# Reading a minibinder's interface with ferric uptake regulation protein

The surface covered by this binder centers on an exposed strand edge of the ferric uptake regulation protein from Bacillota. On one side of that edge, a helix and a loop form a largely hydrophobic patch. On the other lie histidine, methionine and aromatic side chains, with glutamates nearby. The 83-residue minibinder paired its first strand with the edge and laid its helix against the patch.

Target sequence: MENILSQVGKKLRESDYKLTPQREEILRVLIENQDKHLSAEEILGLVKEKSPEIGLATVYRTLEILYSLGLVHCMDFGDGRKRYEFELLESKSHQHHHLICLNCGKIEEIEEDLLEELEREVYKNKGFVVTNHQLKIYGFCRNCAPKKEGEI

Starting binder: GPPPARVFIPILAPRDGRAQVSVMLTREGKVVQIVIDVAPARHVLRALRAAYLLAVQEQAATTRPRTTLYYRMDEDGELRRLN

All structures and binding effects here were predicted by computer, not measured. Each trial changed the current lead, meaning the best design up to that point.

## Trial 1: V56E

V56, on the binder's helix, rested against target V122, K126 and F128. With V56E, the binder was predicted to hold the target far less tightly, and the start remained the current lead. No reliable bound arrangement emerged, but burying a charge in this greasy patch was probably costly.

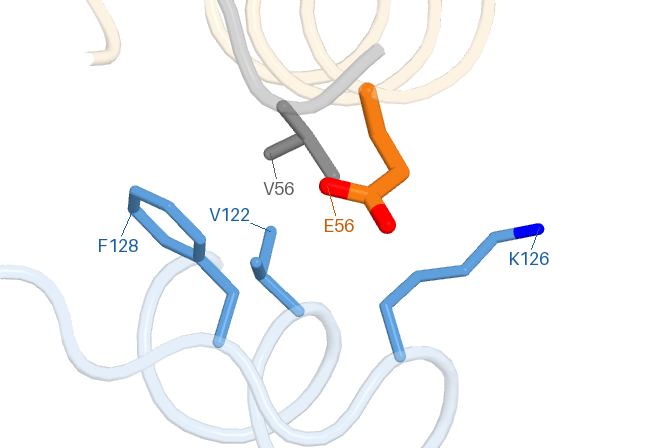
V56E beside target V122, K126 and F128, with the old side chain gray, the new one orange and target residues blue. Each close-up shows one of several predicted models, with close polar atoms joined by dashes; a bond that most other predictions lack is treated as absent in the text.

## Trial 2: A13D and R49E

Binder A13 made a backbone hydrogen bond to target Y138, and binder R49 formed a salt bridge with target E121. Together, A13D and R49E pushed predicted binding sharply downward and were dropped. The variant could not be placed with confidence. Reversing the charge opposite E121 may have caused repulsion, though neither change was tested alone.

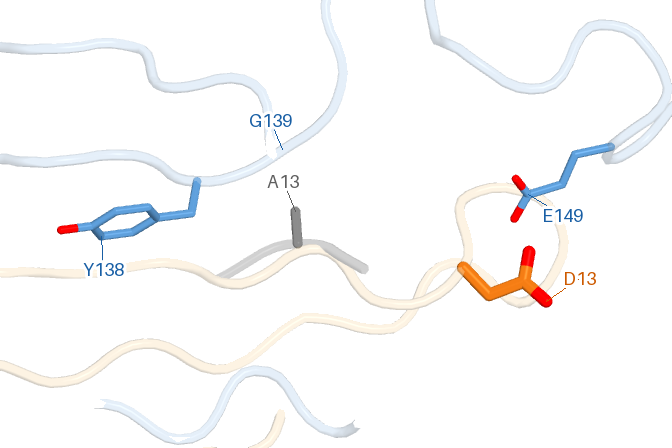
A13D, overlaid on the earlier pose, near target Y138, G139 and E149.

## Trial 3: L53F

On the binder's helix, L53 touched only target L118. Once L53F was made, predicted recognition of the target improved, and this variant became the current lead. The ring kept L118 and also reached target E121, V122, N125 and K126, suggesting that it covered surface the leucine had left bare.

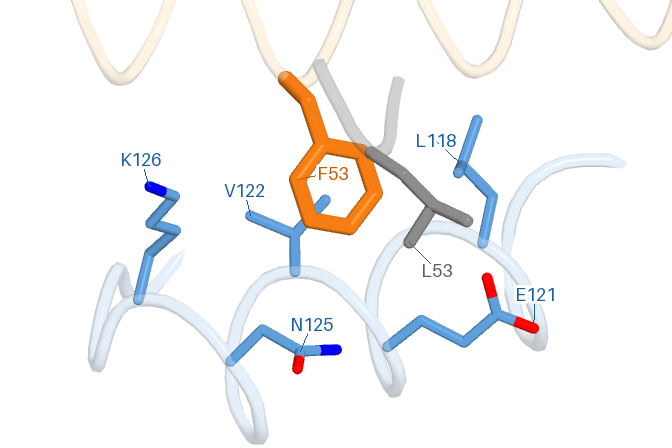
L53F against target L118, E121, V122, N125 and K126.

## Trial 4: R6P

In the current lead, first-strand R6 touched target L89, hydrogen-bonded to the backbone of target G70 and sat near the like charge of target K11. The prediction for R6P: binding deteriorated badly, so it was discarded. No trustworthy pose was found. Proline lacks an amide hydrogen and restricts the backbone, which may have distorted the pairing strand.

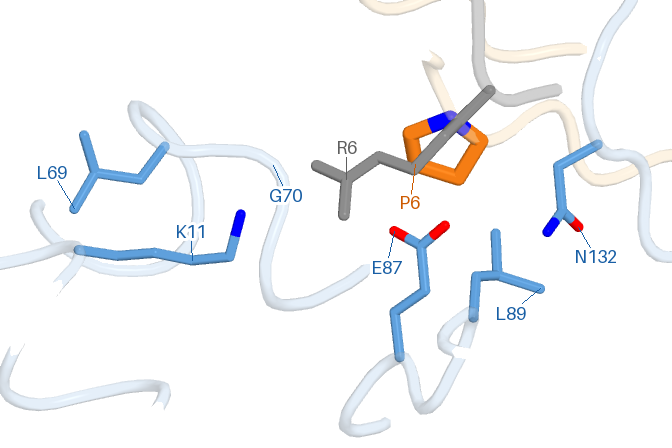
R6P, overlaid on the earlier pose, near target K11, G70, L89 and N132.

## Trial 5: I9V

Binder I9 lay against target L115 and L135 while its backbone paired with target Q134 and K136. With I9V, the modelled binder appeared to bind about as tightly, leaving the current lead unchanged. Valine lost L115 but kept L135 and the backbone bonds, which apparently sufficed.

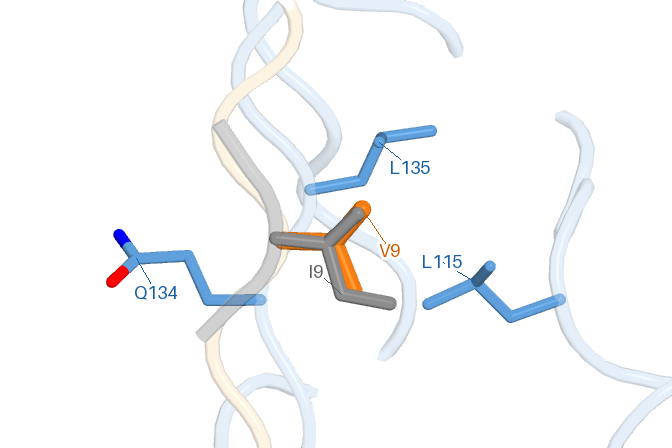
I9V beside target L115, Q134 and L135.

## Trial 6: R6N and T68P

Binder R6 still sat by target K11, G70 and L89, while T68, in a binder loop, grazed target Y67. R6N and T68P moved predicted binding upward, and both were carried forward.

N6 kept the L89 contact and hydrogen-bonded to target N132, without the like-charge encounter with K11. P68 remained peripheral. The contacts make position 6 the easier explanation, but proline could also have helped by stiffening its loop.

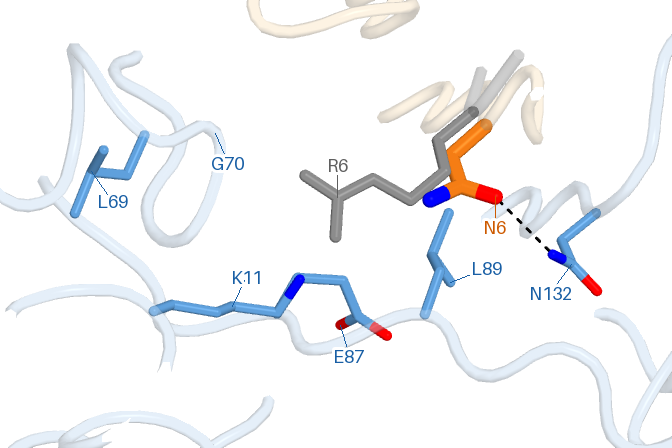
R6N among target K11, G70, E87, L89 and N132.

## Trial 7: P10V

P10, in the binder's first strand, touched target H73 and M75. When P10V was made, computed recognition improved, giving a new current lead. Valine retained both contacts and added target Y138, while binder S22 gained a hydrogen bond to H73. Valine suits strands much better than proline, so both backbone shape and packing may have benefited.

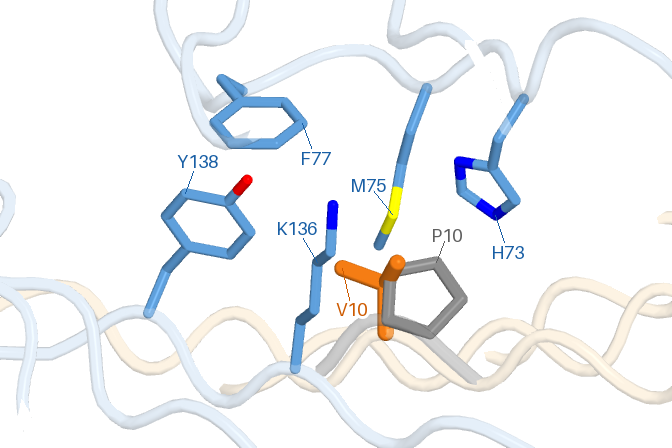
P10V with target H73, M75, F77, K136 and Y138.

## Trial 8: I9V and Q20R

Binder I9 contacted target L115 and L135, and Q20, on the binder's second strand, leaned on target M75. With I9V and Q20R, the binder was predicted to bind more tightly, and both entered the current lead.

This time V9 held both leucines. R20 stayed on M75 and added a hydrogen bond to the backbone of target D76. Since I9V alone had been neutral, arginine seems the likelier contributor, although that comparison used an earlier design.

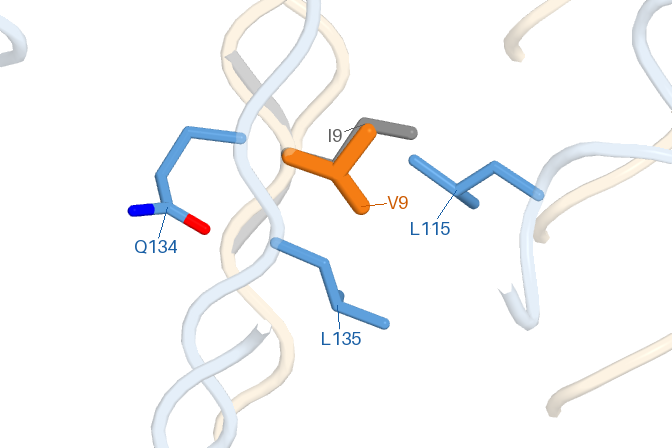
I9V next to target L115, Q134 and L135.

## Trial 9: V10D and T26V

Binder V10 nestled among target H73, M75 and Y138, while binder T26 touched target G70. V10D and T26V drove predicted binding steeply downward, and neither was kept.

D10 hydrogen-bonded to H73 but sat near the negative charge of target E85, and binder S22 and Q33 lost their own bonds to H73. V26 still touched G70. Repulsion and partial burial of the aspartate are plausible causes, though T26V may have contributed.

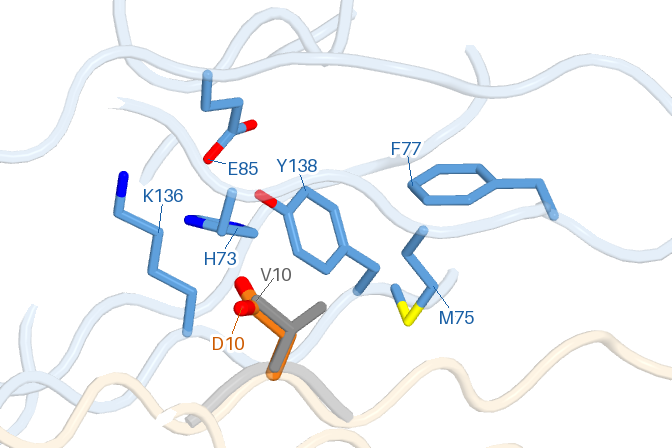
V10D among target H73, M75, E85 and Y138.

## Trial 10: V10D and F53W

V10D again replaced the binder valine facing target H73, M75 and Y138, while F53W enlarged the binder ring lying on target E121, V122, N125 and K126. Once both were made, predicted recognition deteriorated greatly, and the current lead stood.

Tryptophan reached the same partners as phenylalanine, and D10 again approached target E85. Two large losses sharing V10D cast suspicion on the aspartate and leave tryptophan's own effect unknown.

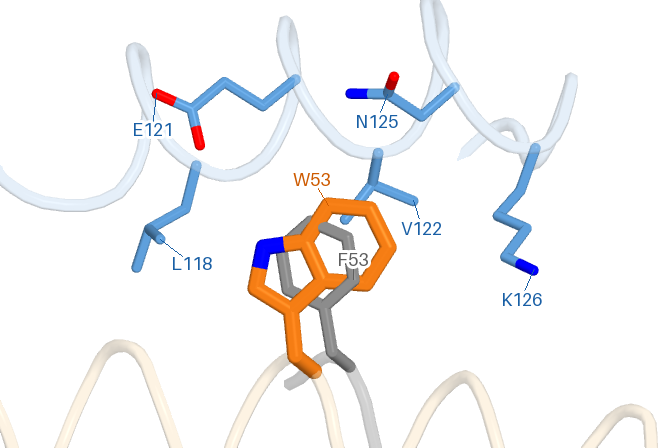
F53W along target L118, E121, V122, N125 and K126.

## Trial 11: P4H and V7K

Binder P4 only brushed target E90 and T131. Binder V7 touched target V130 and made backbone bonds to target N132 and Q134. With P4H and V7K, the binder was expected to bind far less tightly, and the pair was set aside.

H4 made little contact, but the pose shifted. K7 hydrogen-bonded to the backbone of target L88, and binder positions 5 and 7 lost their strand pairing. Lysine may have been a poor fit for the valine's hydrophobic site.

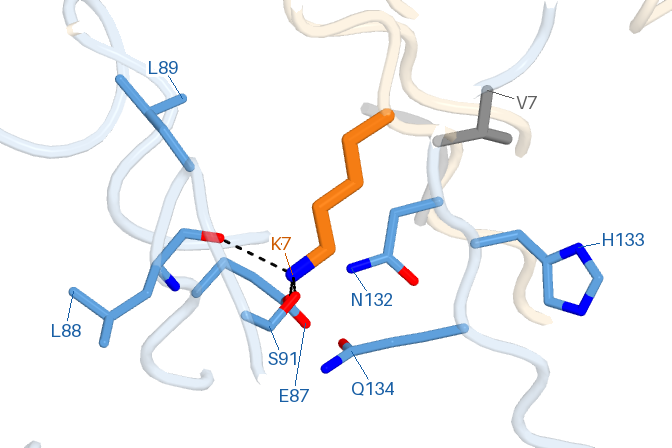
V7K near target L88, N132, H133 and Q134.

## Trial 12: A13I and R15K

In the loop after the binder's first strand, A13 bonded to the backbone of target Y138, and R15 lay on target F140 and P146. The prediction for A13I with R15K: binding held roughly steady, so the current lead stayed. Both replacements preserved those contacts, which probably explains the small difference.

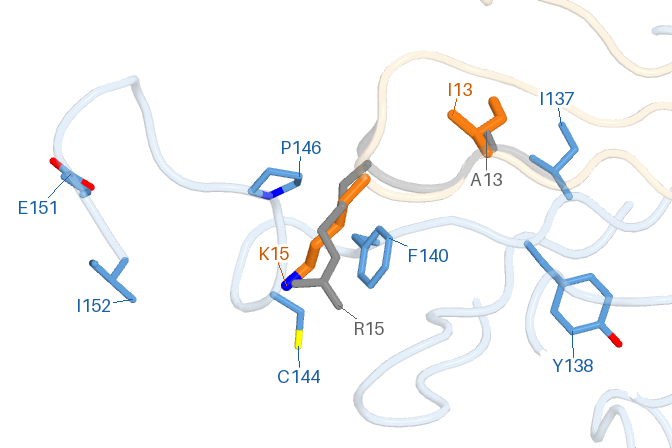
A13I and R15K near target I137, Y138, F140 and P146.

## Trial 13: A13Y

Binder A13 engaged target Y138 through its backbone alone. With A13Y, the modelled binder appeared to hold on about as tightly, and the change was not adopted. Tyrosine kept the bond and added contact with target I137. Like the isoleucine result, this suggests room for larger uncharged side chains but little reward.

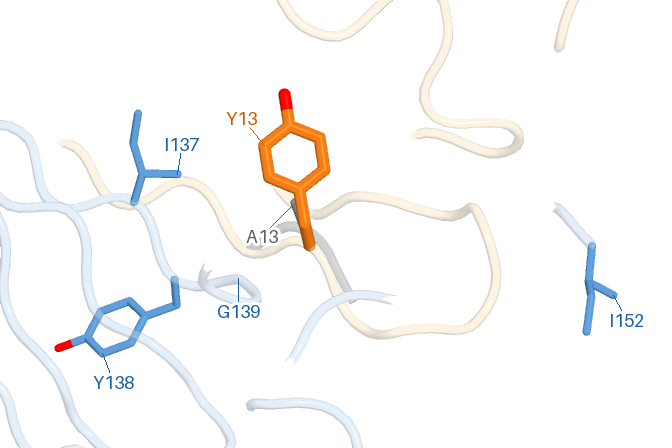
A13Y beside target I137, Y138, G139 and I152.

## Trial 14: N6I

Binder N6 touched target L89 and, in the current lead, hydrogen-bonded to target E90 and N132. N6I pushed predicted binding downward, so asparagine stayed. Isoleucine touched L89 and N132, but its side chain could form neither hydrogen bond. Packing alone apparently did not compensate.

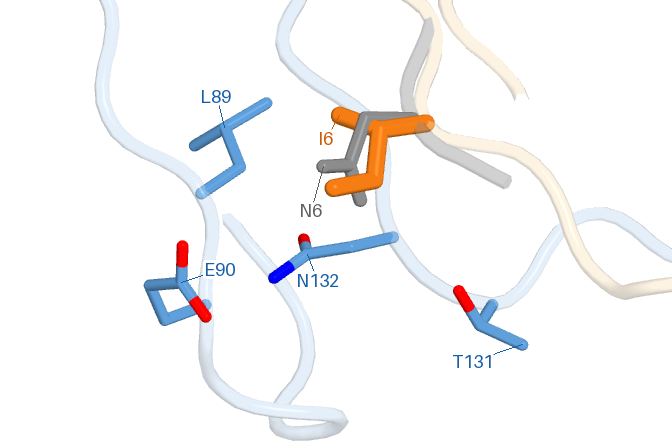
N6I with target L89, E90, T131 and N132.

## Trial 15: V10T and L25I

Binder V10 contacted target H73, M75 and Y138, and second-strand L25 rested on target F128. After V10T and L25I were made, computed recognition deteriorated, and both were dropped.

T10 lost the H73 contact, while I25 still reached F128. Threonine resembles valine in shape, so its polar hydroxyl may have been the problem, although the altered branching at position 25 could also have mattered.

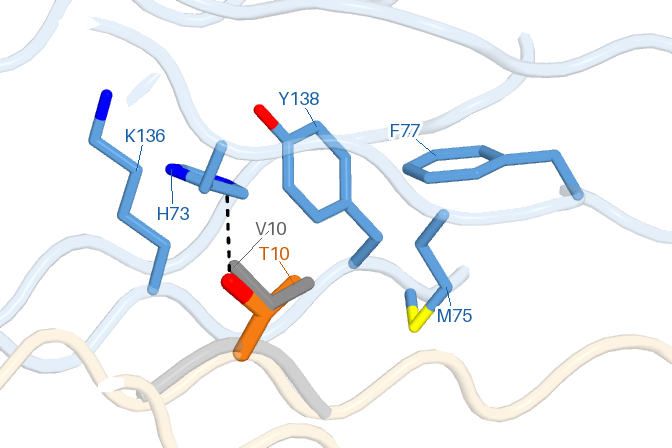
V10T among target H73, M75, F77, K136 and Y138.

## Trial 16: P2D and N6D

Binder P2 skimmed target V129 and T131, while binder N6 touched target L89 and bonded to E90 and N132. The prediction for P2D with N6D: binding deteriorated versus the current lead, which was retained.

D2 found no consistent partner. D6 kept L89 and N132 but lost the bond to E90, plausibly because a charged aspartate cannot donate a hydrogen bond as asparagine does. The two changes' effects were not separated.

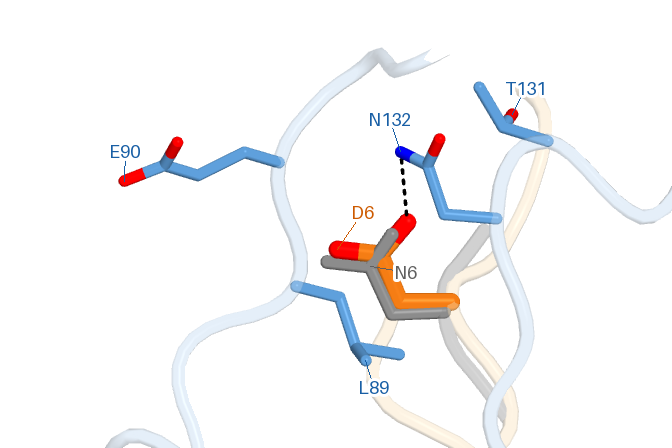
N6D beside target L89, E90, T131 and N132.

## The final design

The best design came from trial 8 and carried R6N, I9V, P10V, Q20R, L53F and T68P. Its predicted binding was far better than the start's, and its interface was modelled with confidence.

Final binder: GPPPANVFVVILAPRDGRARVSVMLTREGKVVQIVIDVAPARHVLRALRAAYFLAVQEQAATTRPRTPLYYRMDEDGELRRLN

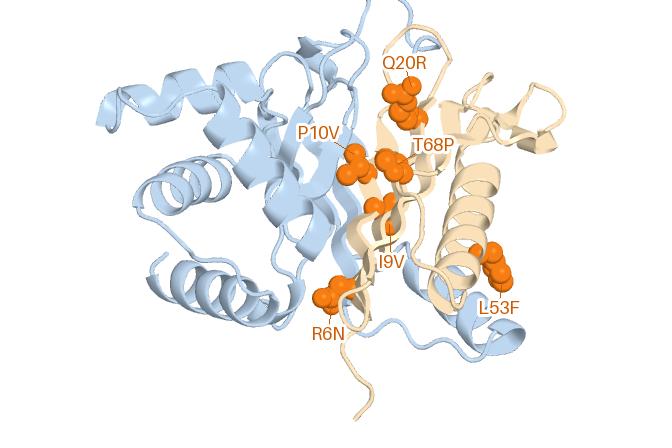
The final complex, with the target pale blue, the binder pale orange and side chains that differ from the start as orange spheres.

## What this target wants from a binder

The predictions favor a regular strand whose backbone, at binder positions 5, 7, 9, 11 and 13, pairs with the target edge from T131 to Y138. Hydrophobic side chains suit its middle: valine at 7 and 10, valine or isoleucine at 9, and the unvaried isoleucine at 11. Position 6 did best with asparagine, bonding to target E90 and N132, while position 13 tolerated uncharged bulk.

On the binder's helix, the favored arrangement has phenylalanine at 53, a small hydrophobic residue at 56, Y52 against the target helix and R49 opposite target E121. On the second strand, arginine at 20 may help by reaching the backbone of target D76.

The predictions argue against proline at binder positions 6 and 10, isoleucine at 6 and glutamate at 56. Less certainly, because they came from paired changes, they also discourage lysine at 7, aspartate or threonine at 10, and acidic residues facing target E90 or E121.